# Mutations at the interface of a minibinder with an ABC transporter substrate-binding protein

The surface covered by the binder comprised an exposed strand, the largely hydrophobic face of a neighbouring helix and a nearby patch bearing a glutamate. It belonged to a bacterial ABC transporter substrate-binding protein, and the 66-residue minibinder paired its own first strand with the exposed one. All structures and outcomes described here were computed, and none was tested experimentally.

Target sequence: MNRRNALFALLLGLLGFSVAPRAAEAQQAGKVGTTFTAGPEIFGKQLQILKETFPGASRVAILSNPADPSFALQAREVEATARSLRIRLQHVEARGPEEFESAFAAMARERADALLVTGSSTFLAHRARLAQLATKGRLPTMFSFRESVEAGGLMAYAVNMAAFVGRAAVYVDKILKGAKPADLPVEQPTKFELVINLKTAKALGASIPPSVLARADEVIQ

Starting binder: EFSIERFKSLEFRINKKGEVEVLLEKLDGSIFYRKYTKDEFREALKKGYFPLKNVKTGKLYKLPFK

Modelled complex:
């Protein structure tokens, strides 16, 4: 550990506040990345919102990238949440786009009636392809990034990135005022956004309940 | 309604002079940077955005956070 470098561990679940020591000219006060979803509870909340949006959904596939341990670490809690919602989960894996079609075929064989796409940098990079496959398969789908909805995905419940940057900036200001990084509280993300694409809902022949639409932070038409 | 574009990374550093360096890499690989005095950084906190410059072109980008 370097005493002059501010090491910051923001326990924001899988959202990448990371602090790395650097050469002695400057100390890193915070770093925000794009490759993580927030907090261990986010998958349960995503499932809950998906069930509220589609109350008849009972067989939900969860697509994860096995190179990303985030879902595996939370699987027991997500399974408990699914049980309370009367959802049967199908865990489906894909490491890259070459496996997407076989993954969707597996969902169809198990008669999945909805899909949750977890937060992986690979899934973000190939968001348009995933959105296209989900719509082609007529799967109502919860994504983990706003950008996936902008690319044609149905809906996402995701960390509000602007709010997260704002919290990082306040953290830096506290250090400028003399706070020691070791004394600063570890915080989880507290602001999330719900984004819904009504063009995609129409393409799926799906109605979004007014109670869910009213909670959306952004609606794409 | 204001939303932030997703980026590859955002990094804050405090140098030996007590200045804050802000480094942003967008998904397209473009890099934006600016160094702030303590007063400039606190002013950006009040305004709710960080004015940054593209390191290659000098073009301004206002990174919002509210």
């Amino acid at each position: 550990m370097n005493r002059r470098n501010a090491l910051f561990a923001l326990l924001l679940g899988l959202l990448g506040f990371s602090v790395a020591p650097r050469a002695a000219e400057a100390q890193q006060a915070g770093k925000v990345g794009t490759t993580f979803t927030a907090g261990p509870e986010i998958f349960g909340k995503q499932l809950q919102i998906l069930k509220e949006t589609f109350p008849g959904a009972s067989r939900v596939a969860i697509l994860s990238n096995p190179a990303d341990p985030s879902f595996a670490l939370q699987a027991r809690e997500v399974e408990a949440t699914a049980r309370s919602l009367r959802i049967r989960l199908q865990h489906v894996e894909a490491r890259g786009p070459e496996e997407f079609e076989s993954a969707f075929a597996a969902m169809a064989r198990e008669r999945a009636d909805a899909l949750l796409v977890t937060g992986s940098s690979t899934f973000l990079a190939h968001r348009a392809r995933l959105a296209q496959l989900a719509t082609k398969g007529r799967l109502p789908t919860m994504f983990s990034f706003r950008e996936s909805v902008e690319a044609g995905g149905l809906m996402a419940y995701a960390v509000n990135m602007a709010a997260f940057v704002g919290r990082a900036a306040v953290y830096v200001d506290k250090i400028l005022k003399g706070a020691k990084p070791a004394d600063l509280p570890v915080e989880q993300p507290t602001k999330f956004e719900l984004v819904i694409n009504l063009k995609t809902a129409k393409a799926l022949g799906a109605s979004i309940p007014p109670s869910v639409l009213a909670r959306a932070d952004e609606v794409i038409q | 309604e204001f939303s932030i574009e997703r980026f590859k990374s955002l990094e804050f550093r405090i140098n030996k002079k007590g200045e804050v360096e802000v480094l942003l890499e967008k998904l397209d690989g473009s890099i934006f940077y600016r160094k702030y005095t303590k007063d400039e950084f606190r002013e950006a906190l009040k305004k709710g955005y960080f004015p940054l410059k593209n390191v290659k072109t000098g073009k301004l980008y206002k990174l919002p956070f509210k």

Each variant was compared with its parent, the best design up to that point. Mutated positions always belong to the binder.

## E11Y and F12Y

In the first strand, Glu11 touched target Gln28, while Phe12 paired with the backbone of target Ala29 and Gly30 and rested against Ala169 and Val172. With tyrosine at both positions, predicted binding was weaker. Tyr11 met target Phe17 and Lys31, and Tyr12 hydrogen-bonded to the backbone of target Val165 but lost its strand pairing, probably a poor exchange.

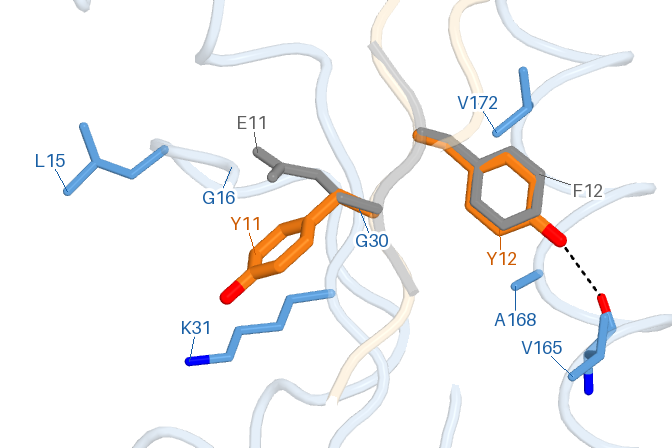
F12Y and E11Y near target Lys31, Val165 and Val172, with old side chains gray, new ones orange and target residues blue. These views use one predicted model apiece and draw its polar contacts as dashes; the text counts only contacts that most of the models share.

## K8F, F41L and P64G

Lys8 and Pro64 only grazed the target, whereas Phe41 covered target Ala169, Val172, Asp173 and Leu176. Their joint replacement was computed to be unfavorable. The binder adopted a different pose, with Phe8 against target Ser120, Ser121 and Phe145, and Leu41 retaining only target Val172 and Leu176. The new ring may have encouraged a competing arrangement.

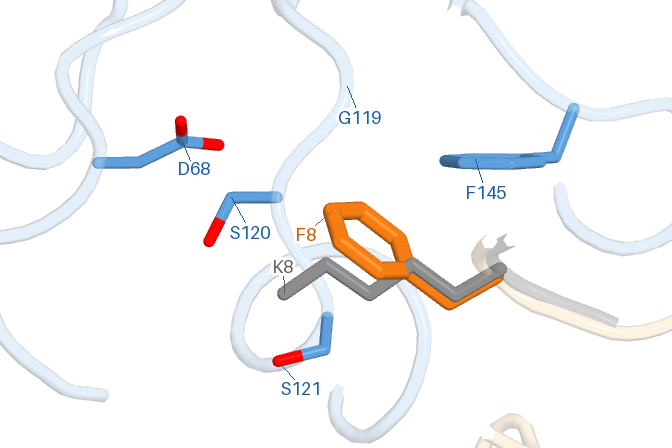
K8F near target Ser120, Ser121 and Phe145, with the parent superimposed on the new pose.

## L10M, E11D and R13G

Leu10 paired with the backbone of target Val32 and touched Val165, while Glu11 and Arg13 contacted target Gln28 and Ala26, respectively. The modelled interface deteriorated sharply, and the binder could not be placed reliably. Aspartate and glycine are poor strand formers and may have loosened the pairing edge.

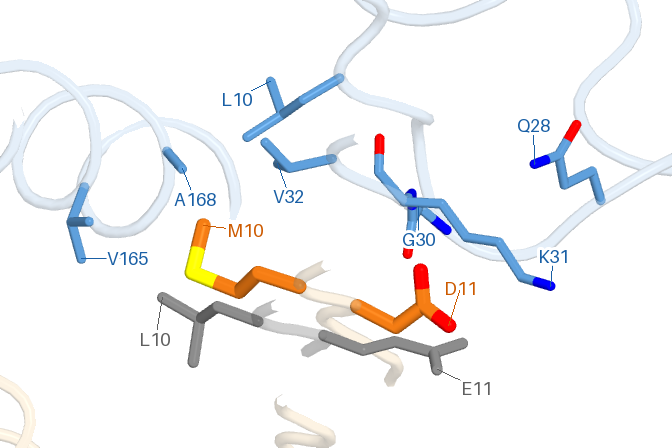
L10M and E11D beside target Gln28, Val32 and Val165.

## R13Q and V20L

Arg13 lay close to the like-charged target Arg22, and Val20, in the second strand, contacted target Val172 and Leu176. These mutations weakened predicted binding. In a shifted pose, Gln13 made little contact, Leu20 kept only target Val172, and binder Arg6 and Phe7 lost their contacts with target Thr34. Any relief of repulsion was apparently outweighed.

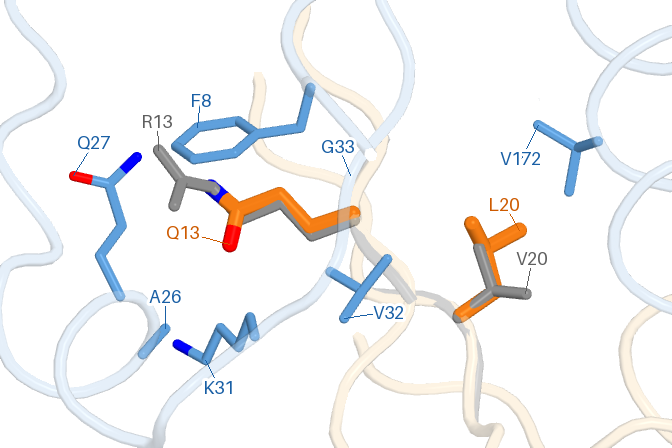
R13Q and V20L with target Phe8, Ala26 and Val172, the parent overlaid on the new pose.

## I4R, R6V and F41V

In the N-terminal loop, Ile4 touched target Met161 and Ala162, and Arg6 formed a salt bridge with target Glu147 beside Leu124 and Phe145. Phe41 lay against the target helix. Predicted binding was far weaker after the three mutations, and no dependable pose emerged. Loss of the salt bridge and of hydrophobic surface could both have contributed.

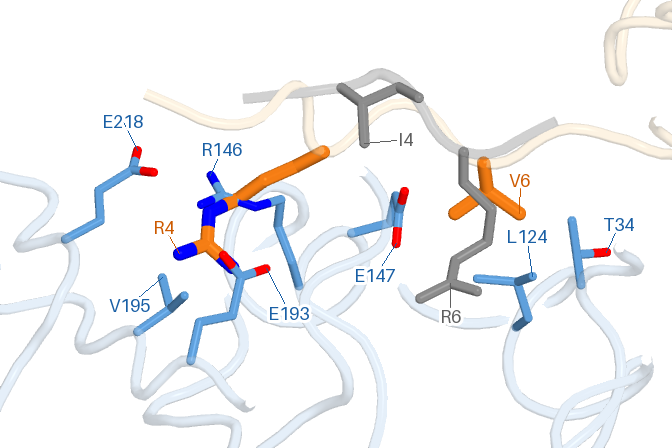
R6V and I4R near target Leu124, Arg146 and Glu147, with the variant placed in the parent's pose.

## R6E and I14K

Arg6 faced target Glu147, while Ile14 paired with the backbone of target Gln27 and nestled among Ala29, Val172, Ile175 and Leu176. The combination was computed to be highly unfavorable. The pose was uncertain, but an acid facing a glutamate and a lysine in a hydrophobic site were both plausible liabilities.

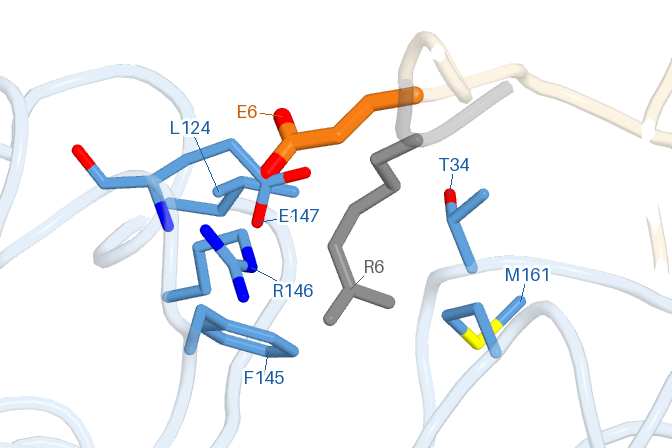
R6E near target Arg146 and Glu147, shown in the parent's pose.

## I4Y and E11V

Ile4 rested on target Met161 and Ala162, and Glu11 on target Gln28. When both were mutated, the modelled interface deteriorated. Tyr4 kept the same partners, but the pose shifted, Val11 met target Ala9, and binder Phe7 lost its contacts with target Val32 and Thr34. Disturbance along the target strand was a possible cause.

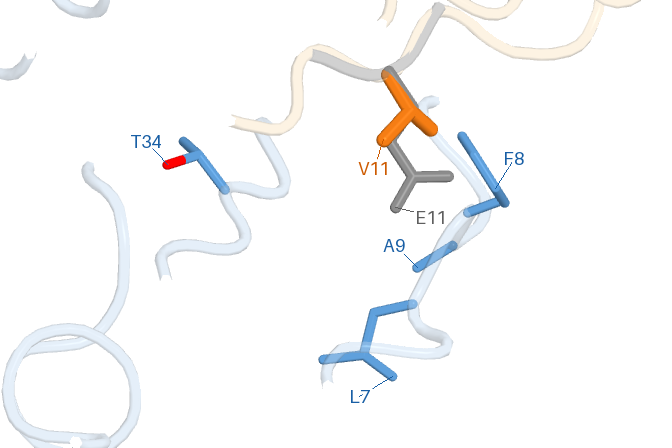
E11V near target Leu7, Phe8 and Ala9, with the parent superimposed on the new pose.

## F7V and L45V

Phe7, in the loop, sat among target Val32, Met161 and Val165, and Leu45, in the binder's helix, touched target Ala169 and Asp173. Valine at both sites gave weaker predicted binding and no trustworthy pose. The shorter side chains probably could not reach the same surface.

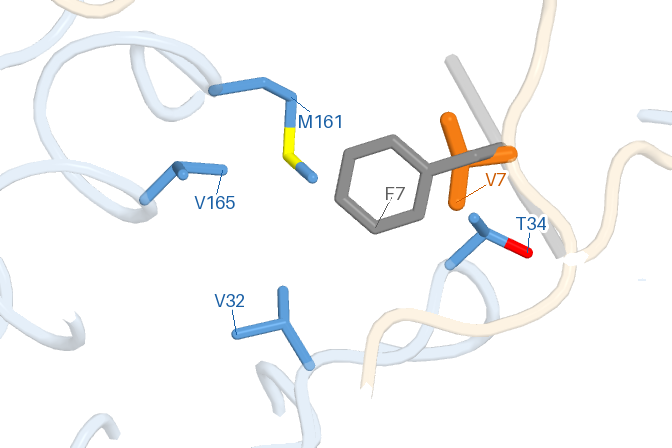
F7V among target Val32, Met161 and Val165, shown in the parent's pose.

## F12K, F41Y and R42D

Phe12 and Phe41 both contacted target Ala169 and Val172, and Arg42 formed a salt bridge with target Asp173. Predicted binding became much weaker, with the binder's position unresolved. Lysine presumably suited the nonpolar helix face poorly, and Asp42 may have repelled target Asp173.

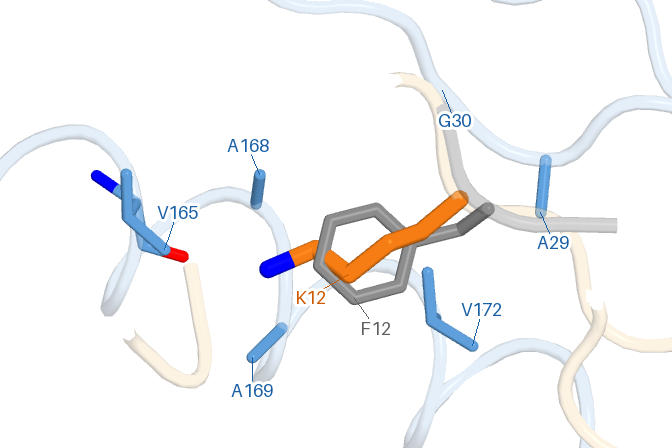
F12K near target Ala168, Ala169 and Val172, with the variant placed in the parent's pose.

## R6F, I14L and F50L

Arg6 engaged target Glu147, Ile14 lay by target Ile175 and Leu176, and Phe50, in the fourth strand, touched target Ala169. This set was computed to be strongly unfavorable. Without a reliable pose the cause stayed unclear, although the new hydrophobic side chains may have had unsuitable shapes.

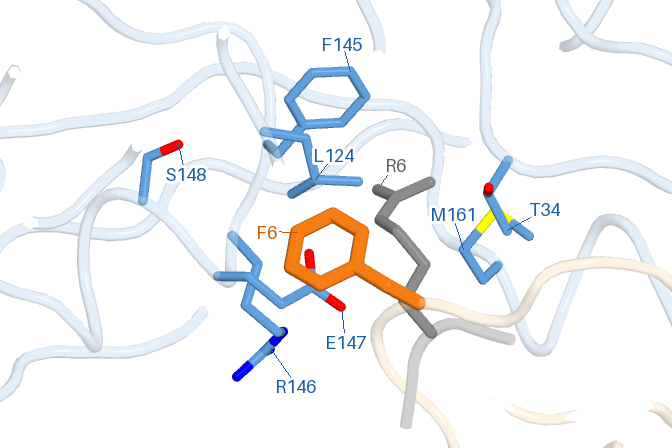
R6F near target Leu124, Phe145 and Glu147, shown in the parent's pose.

## F7V, S9T and F41H

Phe7 and Phe41 covered opposite ends of the target's helix face, while Ser9 brushed target Lys31 and Val32. The modelled interface deteriorated severely, leaving no credible placement. Reduced hydrophobic contact was a likely reason, as in the earlier variant containing F7V, though neither isolated that mutation.

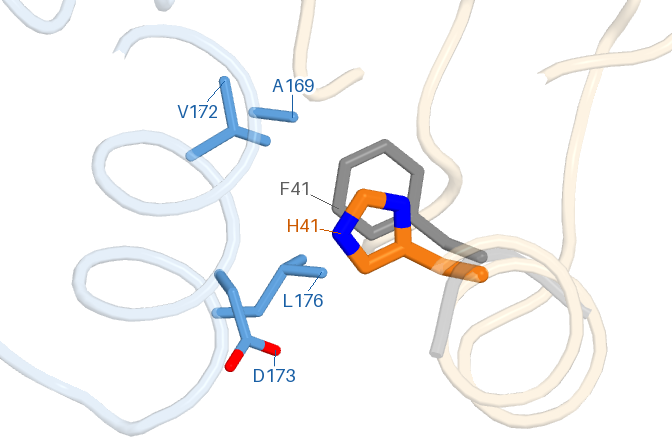
F41H beside target Val172, Asp173 and Leu176, shown in the parent's pose.

## I4Y and R6P

Ile4 contacted target Met161 and Ala162, and Arg6 held target Glu147 through its salt bridge and a backbone hydrogen bond. Predicted binding was stronger, and this variant replaced the starting design as the parent. Pro6 lay against target Leu124 and Glu147, while Tyr4 made only glancing contact. Binder Phe12 gained target Ala168 and binder Lys38 gained target Leu176, although Phe7 lost its hydrogen bond to target Thr34. Proline may have stiffened the loop enough to offset the lost salt bridge, but its effect was not separated from that of I4Y.

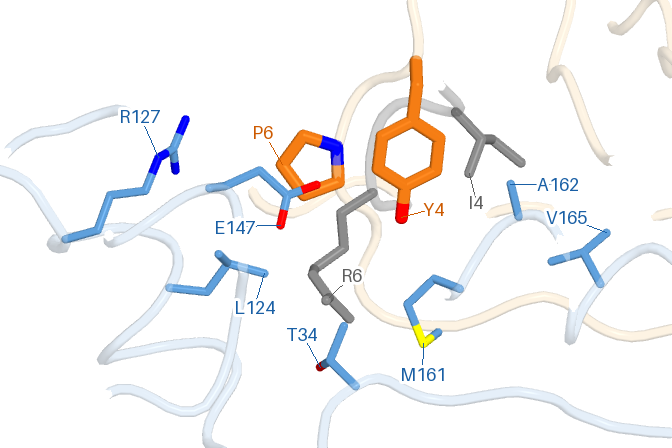
R6P and I4Y near target Leu124, Glu147 and Met161.

## R13F, F50I and V55I

In the new parent, Arg13 ran along target Ala26, Gln27 and Gln28, Phe50 touched target Ala169, and Val55 had no consistent partner. Mutating them made predicted binding far weaker. Phe13 kept those neighbours and added target Arg22, but Ile50 scarcely reached target Ala169, and binder Glu11 and Phe12 lost target Gln28 and Ala168, respectively. These modest changes did not fully explain so large a decline.

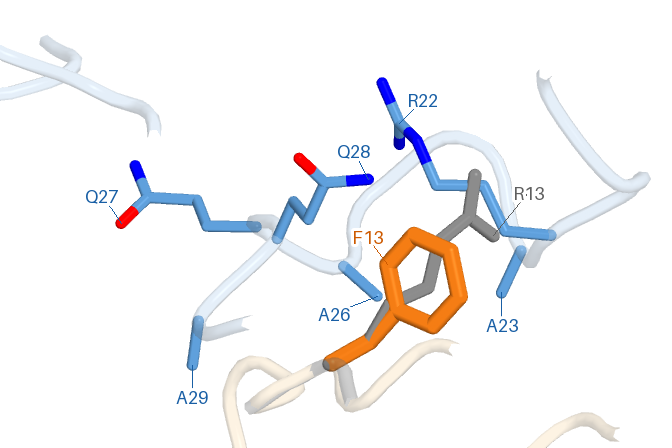
R13F alongside target Arg22, Ala26, Gln27 and Gln28.

## E21D, F50M and F65K

Glu21 skimmed target Ala26, Phe50 met target Ala169, and Phe65, near the C-terminus, covered target Val165 and Gly166. The result was computed to be very unfavorable. The pose shifted, Asp21 had no stable contact, and Met50 and Lys65 touched the helix only lightly. That nonpolar stretch probably offered little to a lysine.

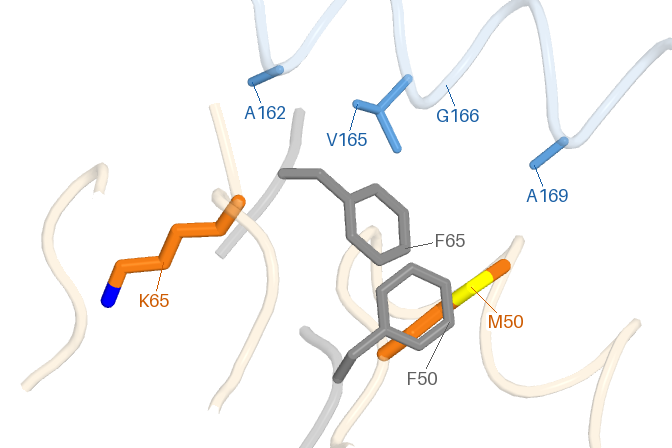
F65K and F50M near target Ala162, Val165, Gly166 and Ala169.

## R13F, F41D and F50I

Arg13 lay along target Ala26 to Gln28, Phe41 spanned target Ala169, Val172, Asp173 and Leu176, and Phe50 adjoined target Ala169. The modelled interface improved, and all three mutations were carried forward. Phe13 kept the arginine's partners, Asp41 only brushed target Leu176, and Ile50 contacted target Ala168 and Ala169. The pose shifted, with binder Phe12 and Ile14 leaving target Val172 and lying against Tyr171.

R13F and F50I had fared badly alongside V55I in the same parent, which pointed to F41D, or the absence of V55I, as the difference. Removing the bulky ring may have let the binder settle differently on the helix, since the aspartate itself added almost no contact.

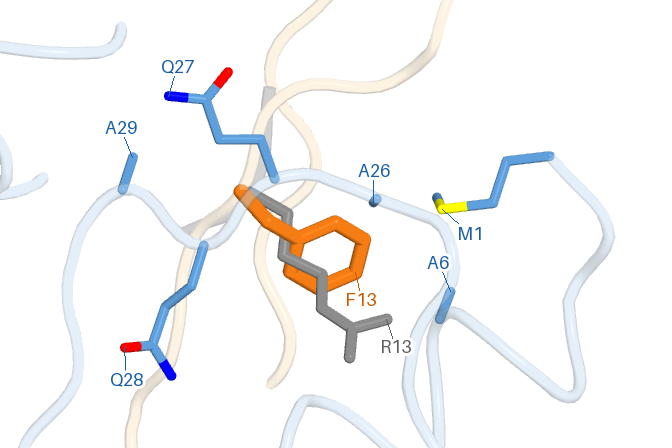
R13F beside target Ala26, Gln27 and Gln28, with the previous parent overlaid on the new pose.

## F12M, I50T and L63F

Phe12, still paired with the target strand, now sat among target Phe164, Ala168, Tyr171 and Glu187. Ile50 touched target Ala168 and Ala169, and Leu63 touched target Val165. Predicted binding was much weaker, no pose could be assigned with confidence, and the parent was retained. Loss of a well-enclosed ring, added polarity at position 50 and crowding at position 63 were all possible causes.

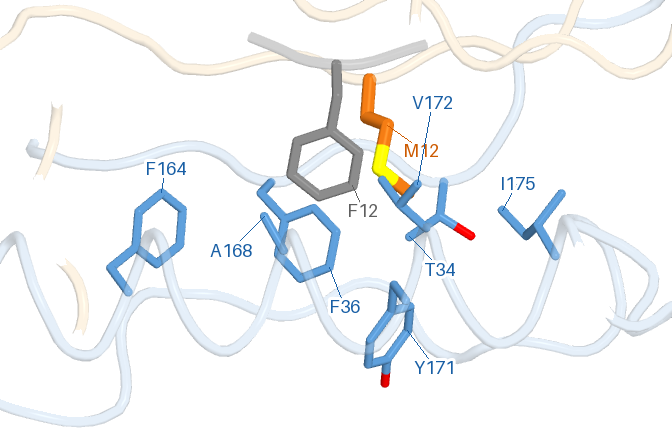
F12M near target Phe164, Ala168 and Tyr171.

## The design with I4Y, R6P, R13F, F41D and F50I

The best design overall carried these five mutations. Its predicted binding was far stronger than that of the starting binder, and its interface was modelled with confidence.

Final binder: EFSYEPFKSLEFFINKKGEVEVLLEKLDGSIFYRKYTKDEDREALKKGYIPLKNVKTGKLYKLPFK

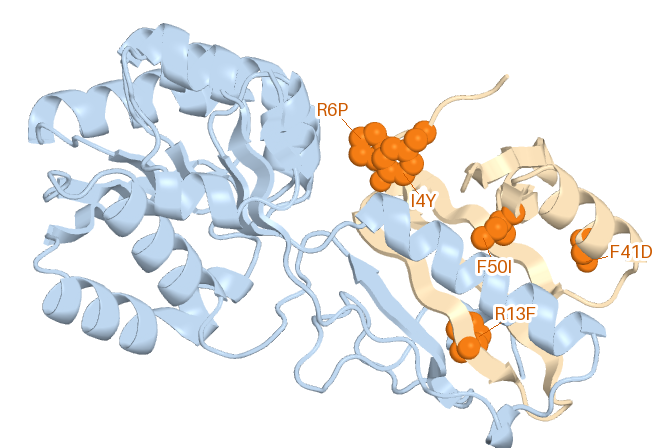
The final complex, with the target pale blue, the binder pale orange and the side chains that differ from the start as orange spheres.

The predictions favored a binder whose first strand paired with the target's exposed strand through the backbones of positions 8, 10, 12 and 14. Hydrophobic side chains covered the target helix, with aromatic rings at binder positions 7, 12, 36 and 65 and aliphatic groups at 10, 14, 20, 45, 50 and 63. Near target Glu147, the preferred loop combined a hydrogen-bonding Tyr4 with Pro6 and needed no salt bridge. Position 41 did not require a ring when aspartate there was accompanied by Phe13 and Ile50.

Because mutations always came in groups, the cautions for individual positions remained inferences. The predictions disfavored variants that put poor strand formers at binder positions 11 and 13, shortened Phe7, replaced Phe12, or brought lysine to the nonpolar helix face from positions 12, 14 or 65.